# Interface mutations in a minibinder against a thioredoxin family protein

The starting design is a helical, 68-residue minibinder that lays its first two helices against a thioredoxin family protein from a Clostridiaceae bacterium.

Target sequence: MKKTVKVEVCACTRCSMVGSMEIAQDILLLQSKLDEEGELKYDIELSHISRSDLNKEGYKSPIVFVNDEMFTAADSSTIMDAIVRASKAE

Starting design: NKEKLAKFLIEMFATAAKDASEDEYEKLAKNILRILKKNGFSSKEIKEVEKRLKKIFEQALKERAAQQ

Here is the predicted structure of the unmutated complex.
Amino acid sequence: MKKTVKVEVCACTRCSMVGSMEIAQDILLLQSKLDEEGELKYDIELSHISRSDLNKEGYKSPIVFVNDEMFTAADSSTIMDAIVRASKAE
Amino acid sequence: NKEKLAKFLIEMFATAAKDASEDEYEKLAKNILRILKKNGFSSKEIKEVEKRLKKIFEQALKERAAQQ
């Protein structure tokens, strides 16, 4: 049974305009590439949520969660590193 | 794979469209179409998605009007 890394990207208007869609695209591309190789040691469960309440509190967009760890002003590089780290945790 | 990407982006768009202005809708729609073109979607597929996004935004506007 493969380990699952849960990733939630914020789909509110602000996050979607400043990069969360691009982050989602990069994650889906990675998952597809790993599936083709047949050696994926973990699964990525990607979903979207809307946390416009966090934008109101002043957190910097885009917001992404990896296994409930919150990332603000997220970019693909940071999120990919977080996914890899989470895949190795128990 | 192309289908998973389109579905996910359309779902994100549907969430954002609930309170998006017309200007925000245009920017979001352009961004989605740009991403799909980069991922090998044909012109025909792009037009189908564009029509879907317009319908989603129009429905969101109707729902806002009904709440007044």
């Amino acid at each position: 049974m493969k380990k699952t890394v849960k990733v939630e990207v914020c789909a509110c208007t602000r996050c979607s305009m400043v990069g969360s869609m691009e982050i989602a695209q990069d994650i889906l591309l990675l998952q597809s590439k790993l599936d083709e190789e047949g050696e994926l040691k973990y699964d990525i469960e990607l979903s979207h949520i809307s946390r416009s309440d966090l934008n109101k509190e002043g957190y910097k967009s885009p917001i992404v969660f990896v296994n409930d760890e919150m990332f603000t002003a997220a970019d693909s590089s940071t999120i990919m590193d977080a996914i890899v780290r989470a895949s190795k945790a128990e | 794979n192309k289908e998973k990407l389109a579905k996910f982006l359309i779902e994100m768009f549907a969430t954002a469209a609930k309170d998006a202005s017309e200007d925000e809708y245009e920017k979001l729609a352009k961004n989605i179409l740009r991403i799909l073109k980069k991922n090998g979607f044909s012109s025909k597929e792009i037009k189908e998605v564009e029509k879907r996004l317009k319908k989603i935004f129009e429905q969101a506007l109707k729902e806002r009007a009904a709440q007044q």

On binder helix 1, F8 and M12 reach between a target helix (S20, M21, A24, L28) and the neighboring strands (V9, L46 to H48). Binder helix 2 covers target M17 and M21 and directs N31 and R34 toward target E22. All structures and outcomes are computed, and none is confirmed by experiment. Each design is compared with its parent, the best design up to that point.

## 1. R34D

R34D, in binder helix 2, leaves predicted binding essentially unchanged. The arginine forms a salt bridge with target E22, whereas aspartate makes no stable contact. Binder K4 meanwhile gains a hydrogen bond to target Q31. The bridge appears dispensable here, and the parent is kept.

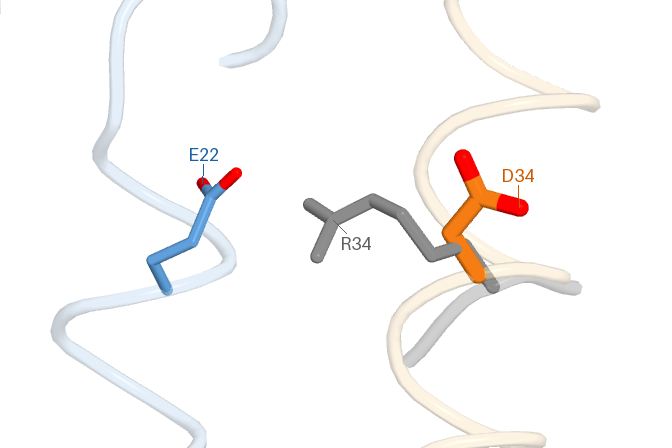
R34D beside target E22, with the old side chain in gray, the new one in orange and the target in blue. These views use one predicted model apiece and draw its polar contacts as dashes; the text follows the consensus of the predictions, so the two can differ.

## 2. L5K

L5K, early in helix 1, is predicted to be neutral and is not retained. Leucine touches target Q25 and L28, while lysine keeps only the latter, presumably through its aliphatic stem. Binder A16 gains a backbone hydrogen bond with target A11, but packing against target V9 and T13 lessens.

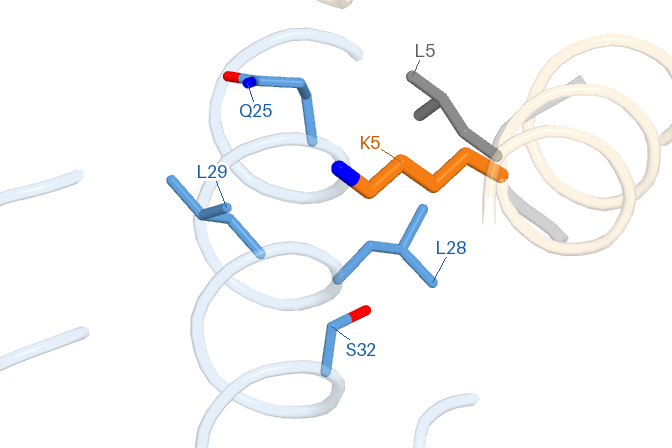
L5K with target Q25, L28, L29 and S32.

## 3. L9F

The helix 1 mutation L9F ranks about level with the parent, which stays. Leucine contacts only target M21, and the larger ring also reaches A24, Q25 and L28. Binder L5 and I35 lose contact with target Q25 and E22, respectively, which may offset the wider coverage.

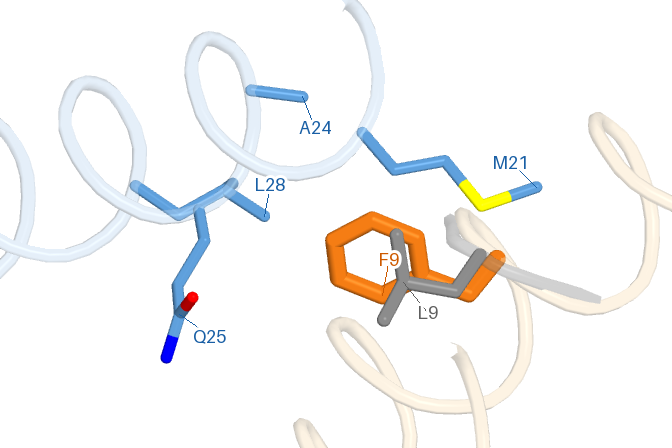
L9F with target M21, A24, Q25 and L28.

## 4. E24Q

E24Q, in helix 2, improves predicted binding and becomes the parent. Both side chains rest against target T13 and M17, and binder F8 and M12 lose contact with target V9, so the contacts do not explain the gain. Removing a charge beside these uncharged residues may make the position easier to bury.

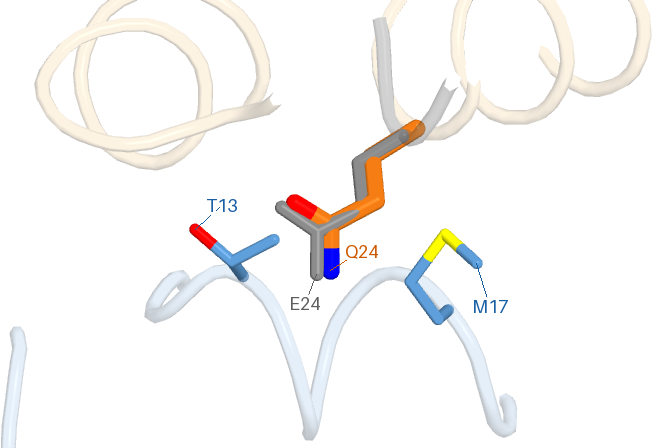
E24Q next to target T13 and M17.

## 5. F8Y

F8Y, in helix 1, is predicted to destabilize the complex strongly and is discarded. Tyrosine keeps the ring's contacts with target A24, L28 and L46 to H48 and adds a hydrogen bond to the S47 backbone. However, binder E11 loses a hydrogen bond to target H48. Accommodating the hydroxyl in this largely nonpolar site may cost more than its bond returns.

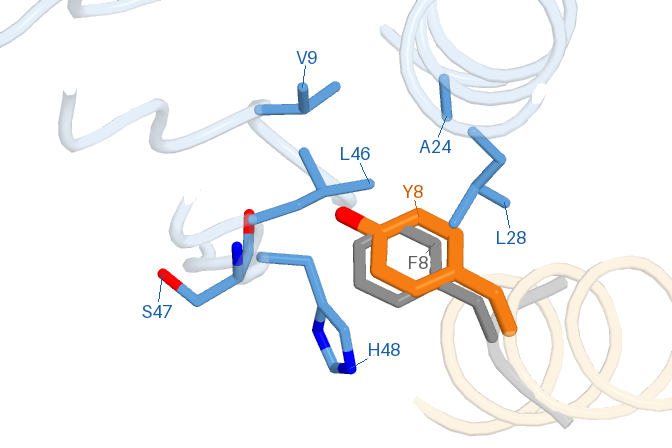
F8Y among target V9, A24, L28, L46, S47 and H48.

## 6. F13L

With F13L in helix 1, predicted binding is about the same, and the parent stands. Phenylalanine only grazes target M21, whereas the new leucine and binder L28 both settle against it. Binder Q24 and I35 lose contact with target M17 and E22, respectively, suggesting that packing is merely redistributed.

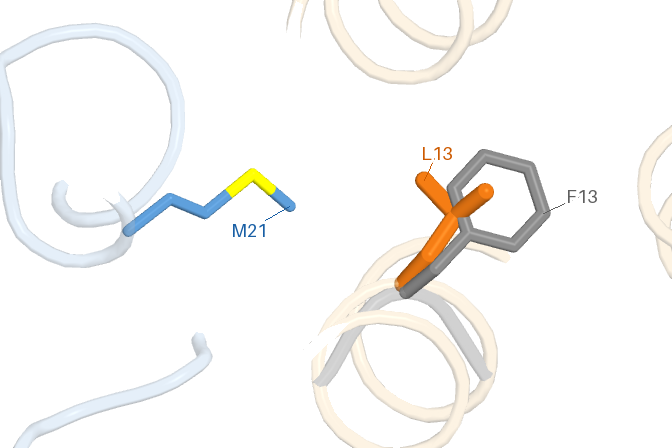
F13L beside target M21.

## 7. F13P

F13P is computed to be highly unfavorable and is dropped. The marginal contact with target M21 disappears, and binder F8 separates from target L28. Since leucine is tolerated here, the likely cause is the backbone: proline lacks an amide hydrogen and may distort helix 1.

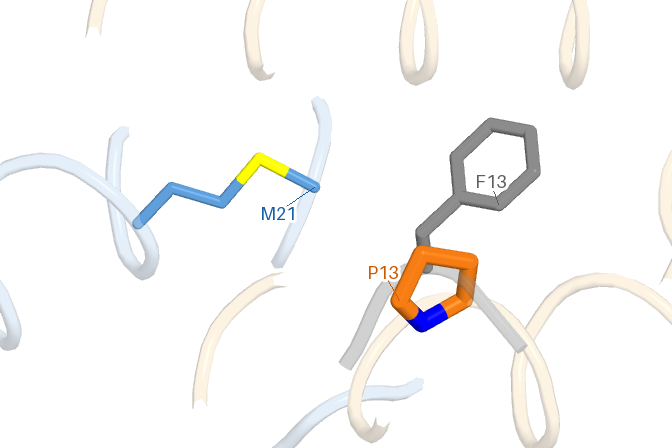
F13P beside target M21.

## 8. I32L

I32L, in helix 2, is predicted to stabilize the complex and joins E24Q in the parent. Either isomer contacts target M21, but binder A16 now forms a backbone-to-backbone hydrogen bond with target A11. That bond also appears in neutral designs 2 and 3, so it is an incomplete explanation. Leucine's greater helix propensity may contribute.

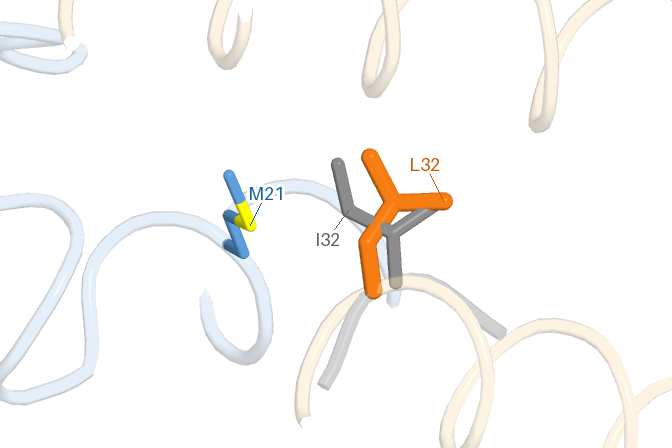
I32L next to target M21.

## 9. F8N

F8N greatly reduces predicted binding and is not kept. Asparagine touches target L28 and hydrogen-bonds to H48, but gives up the ring's contacts with A24, L46 and S47. Binder E11 also disengages from target H48. A small polar group probably leaves this hydrophobic site underfilled.

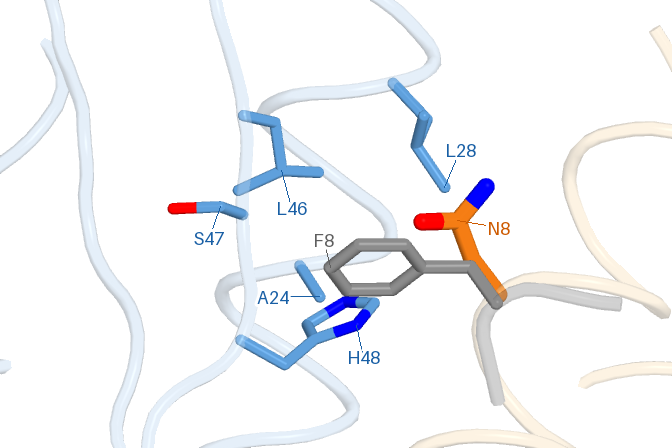
F8N among target A24, L28, L46, S47 and H48.

## 10. F8M, L9V, A20Y and R34H

The combination of F8M, L9V, A20Y and R34H ranks far worse and is discarded. In the parent, F8 fills the site beside the target strands, L9 meets target M21, loop residue A20 lies near target T13, and R34 pairs with target E22. The mutant cannot be placed reliably on the target, so its contacts are unknown and no single mutation can be blamed.

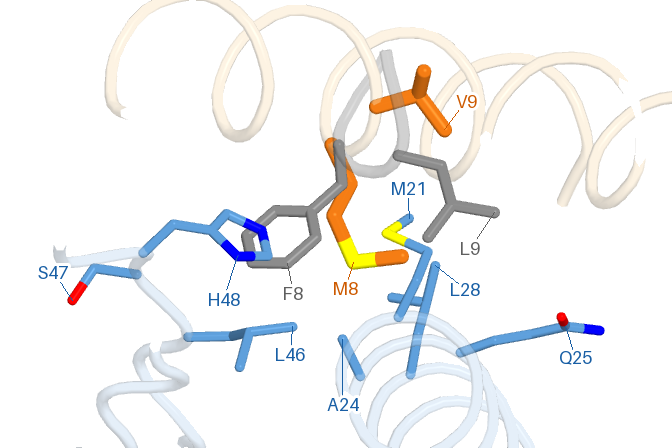
F8M and L9V with target M21, A24, Q25, L28 and L46 to H48.

## 11. T15V, N31R, S43P and L53A

Together, T15V, N31R, S43P and L53A are predicted to be beneficial, and all enter the parent. On helix 2, N31 hydrogen-bonds to target E22. Arginine instead forms a salt bridge with it, lies along target M21 and hydrogen-bonds to the M17 backbone. Valine preserves the contact of position 15 with target A11, and helix 3 positions 43 and 53 remain off the interface.

Elsewhere, binder L5 and M12 gain contact with target L28 and A24, respectively, while binder L32 loosens from target M21. The long, cationic arginine plausibly suits this mixed acidic and nonpolar patch, but its contribution is not isolated.

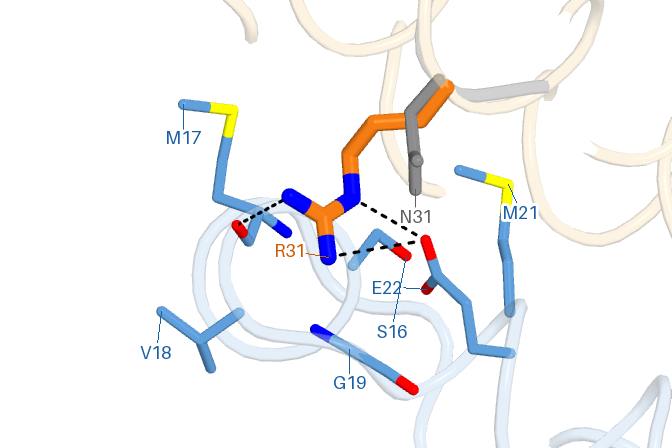
N31R with target S16 to G19, M21 and E22.

## 12. V15S, A16H, L28F and L32Q

Combining V15S, A16H, L28F and L32Q is predicted to be strongly deleterious, so the parent stays. Beforehand, binder V15 and A16 sit against the target loop at A11 to T13, binder L28 covers target S16 and M17, and L32 skims target M21. No dependable arrangement emerges for the mutant. Bulkier residues at 16 and 28 may crowd the interface, though the effects cannot be separated.

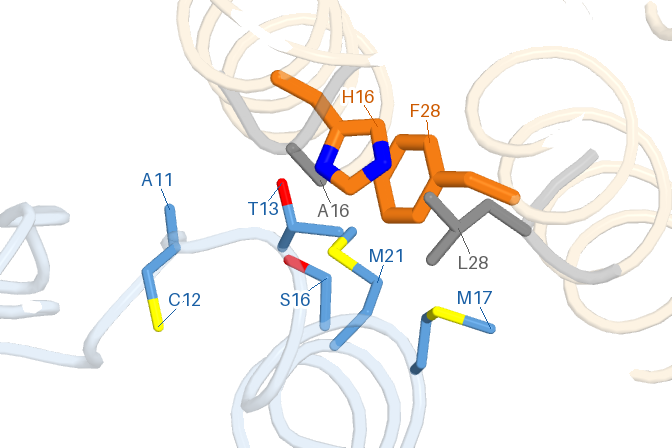
A16H and L28F with target A11 to T13, S16, M17 and M21.

## 13. D19H

D19H, at the end of helix 1, is computed to be neutral and is not adopted. Aspartate and histidine both make only glancing contact with target T13, consistent with a peripheral position where the negative charge matters little.

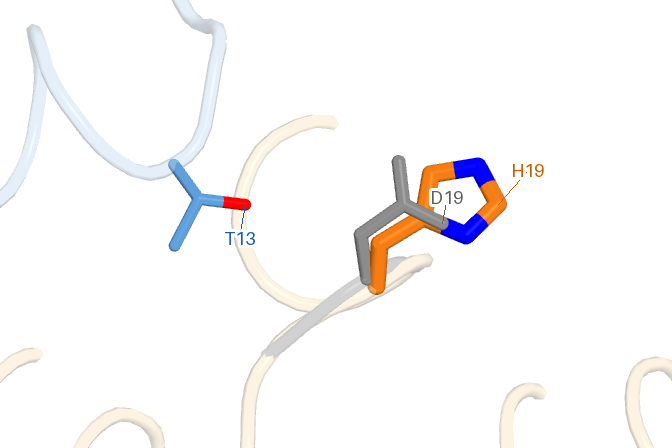
D19H near target T13.

## 14. F8Q

Predicted binding is reduced by F8Q, and the parent is retained. Glutamine reaches target L28 and L46 but loses A24, S47 and H48. Binder M12 gains contact with target V9, yet a flexible amide seems a poor substitute for the broad, nonpolar ring.

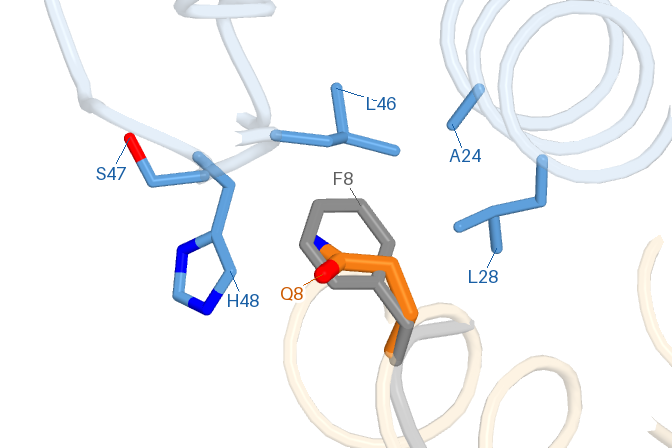
F8Q among target A24, L28, L46, S47 and H48.

## 15. F8W, L9M, M12F and N39P

The design with F8W, L9M, M12F and N39P ranks far worse and is set aside. Tryptophan keeps the partners of F8, M9 adds target Q25 and L28, and F12 adds target V9. Proline loses the faint contact of N39 with target Q25 and L29, and binder K4 and E11 lose their hydrogen bonds to target Q31 and H48. Oversized rings may displace helix 1, or proline may disturb helix 2.

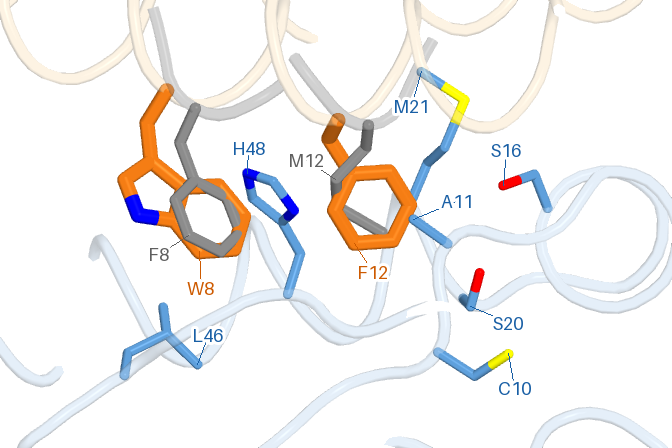
M12F and F8W with target C10, A11, S16, S20, M21, L46 and H48.

## 16. L9H, V15T, A20G and R31E

Jointly, L9H, V15T, A20G and R31E are predicted to destabilize the complex markedly and are not carried forward. Glutamate still touches target M21, but loses arginine's bond to the M17 backbone and replaces the salt bridge with a like charge near E22. Binder H9 adds a hydrogen bond to the target M21 backbone, the G20 backbone bonds to target T13, and T15 still meets target A11. Repulsion is a plausible but unisolated cause, even though binder K38 now pairs with target E22.

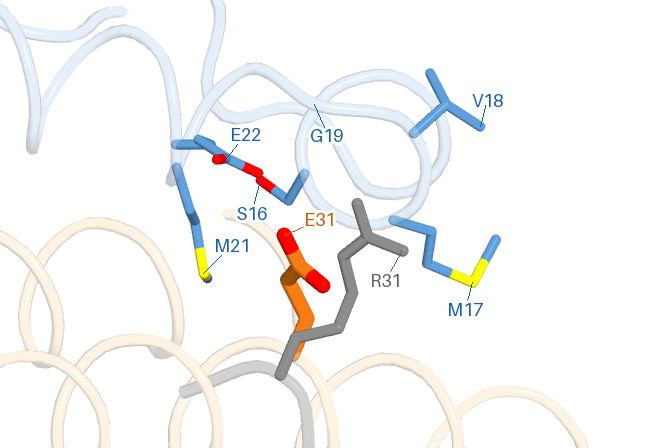
R31E with target S16 to G19, M21 and E22.

## 17. K38T

K38T, in helix 2, leaves predicted binding effectively unchanged, and the parent is kept. Neither lysine nor threonine makes a lasting target contact, which probably explains the tolerance.

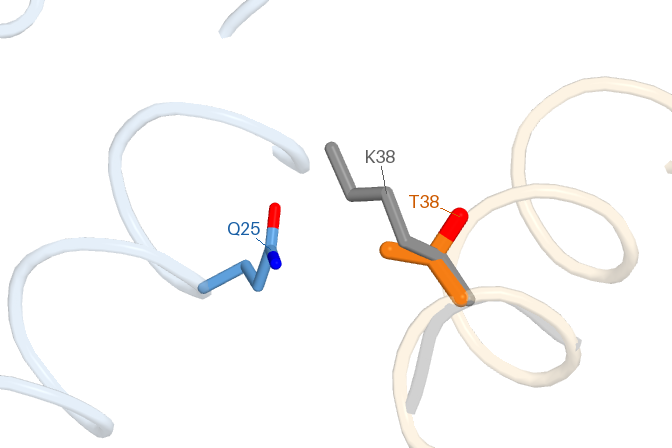
K38T with target Q25.

## The final design and what the target favors

Design 11 is the best overall and ranks far better than the start. It carries T15V, E24Q, N31R, I32L, S43P and L53A, and its interface is predicted with confidence.

Final design: NKEKLAKFLIEMFAVAAKDASEDQYEKLAKRLLRILKKNGFSPKEIKEVEKRAKKIFEQALKERAAQQ

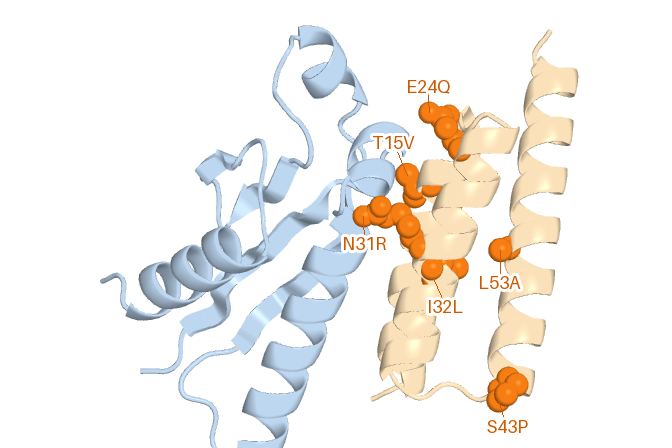
The final complex, with the target in pale blue, the binder in pale orange and the mutated side chains as orange spheres.

The predictions favor a nonpolar face on helix 1, with phenylalanine at binder position 8 between target A24, L28 and L46 to H48. Tyrosine, asparagine and glutamine all rank worse there, even when they add a hydrogen bond. Binder L5, L9 and M12 extend this face, V15 and a small A16 meet the target loop, and K4 and E11 hydrogen-bond to target Q31 and H48.

On helix 2, the predictions favor glutamine over glutamate at 24 and leucine over isoleucine at 32, with aliphatic binder L28 and I35 covering target M17 and M21. Arginine at 31 complements target E22, although its support comes only from combined mutations. Binder positions 19, 34 and 38 tolerate the single changes tried, and a larger ring at 9 brings no predicted gain.

The predictions argue against polar groups at position 8 and proline within helix 1. Less certainly, they also disfavor an acidic residue at 31 and several enlarged side chains in the core of the interface.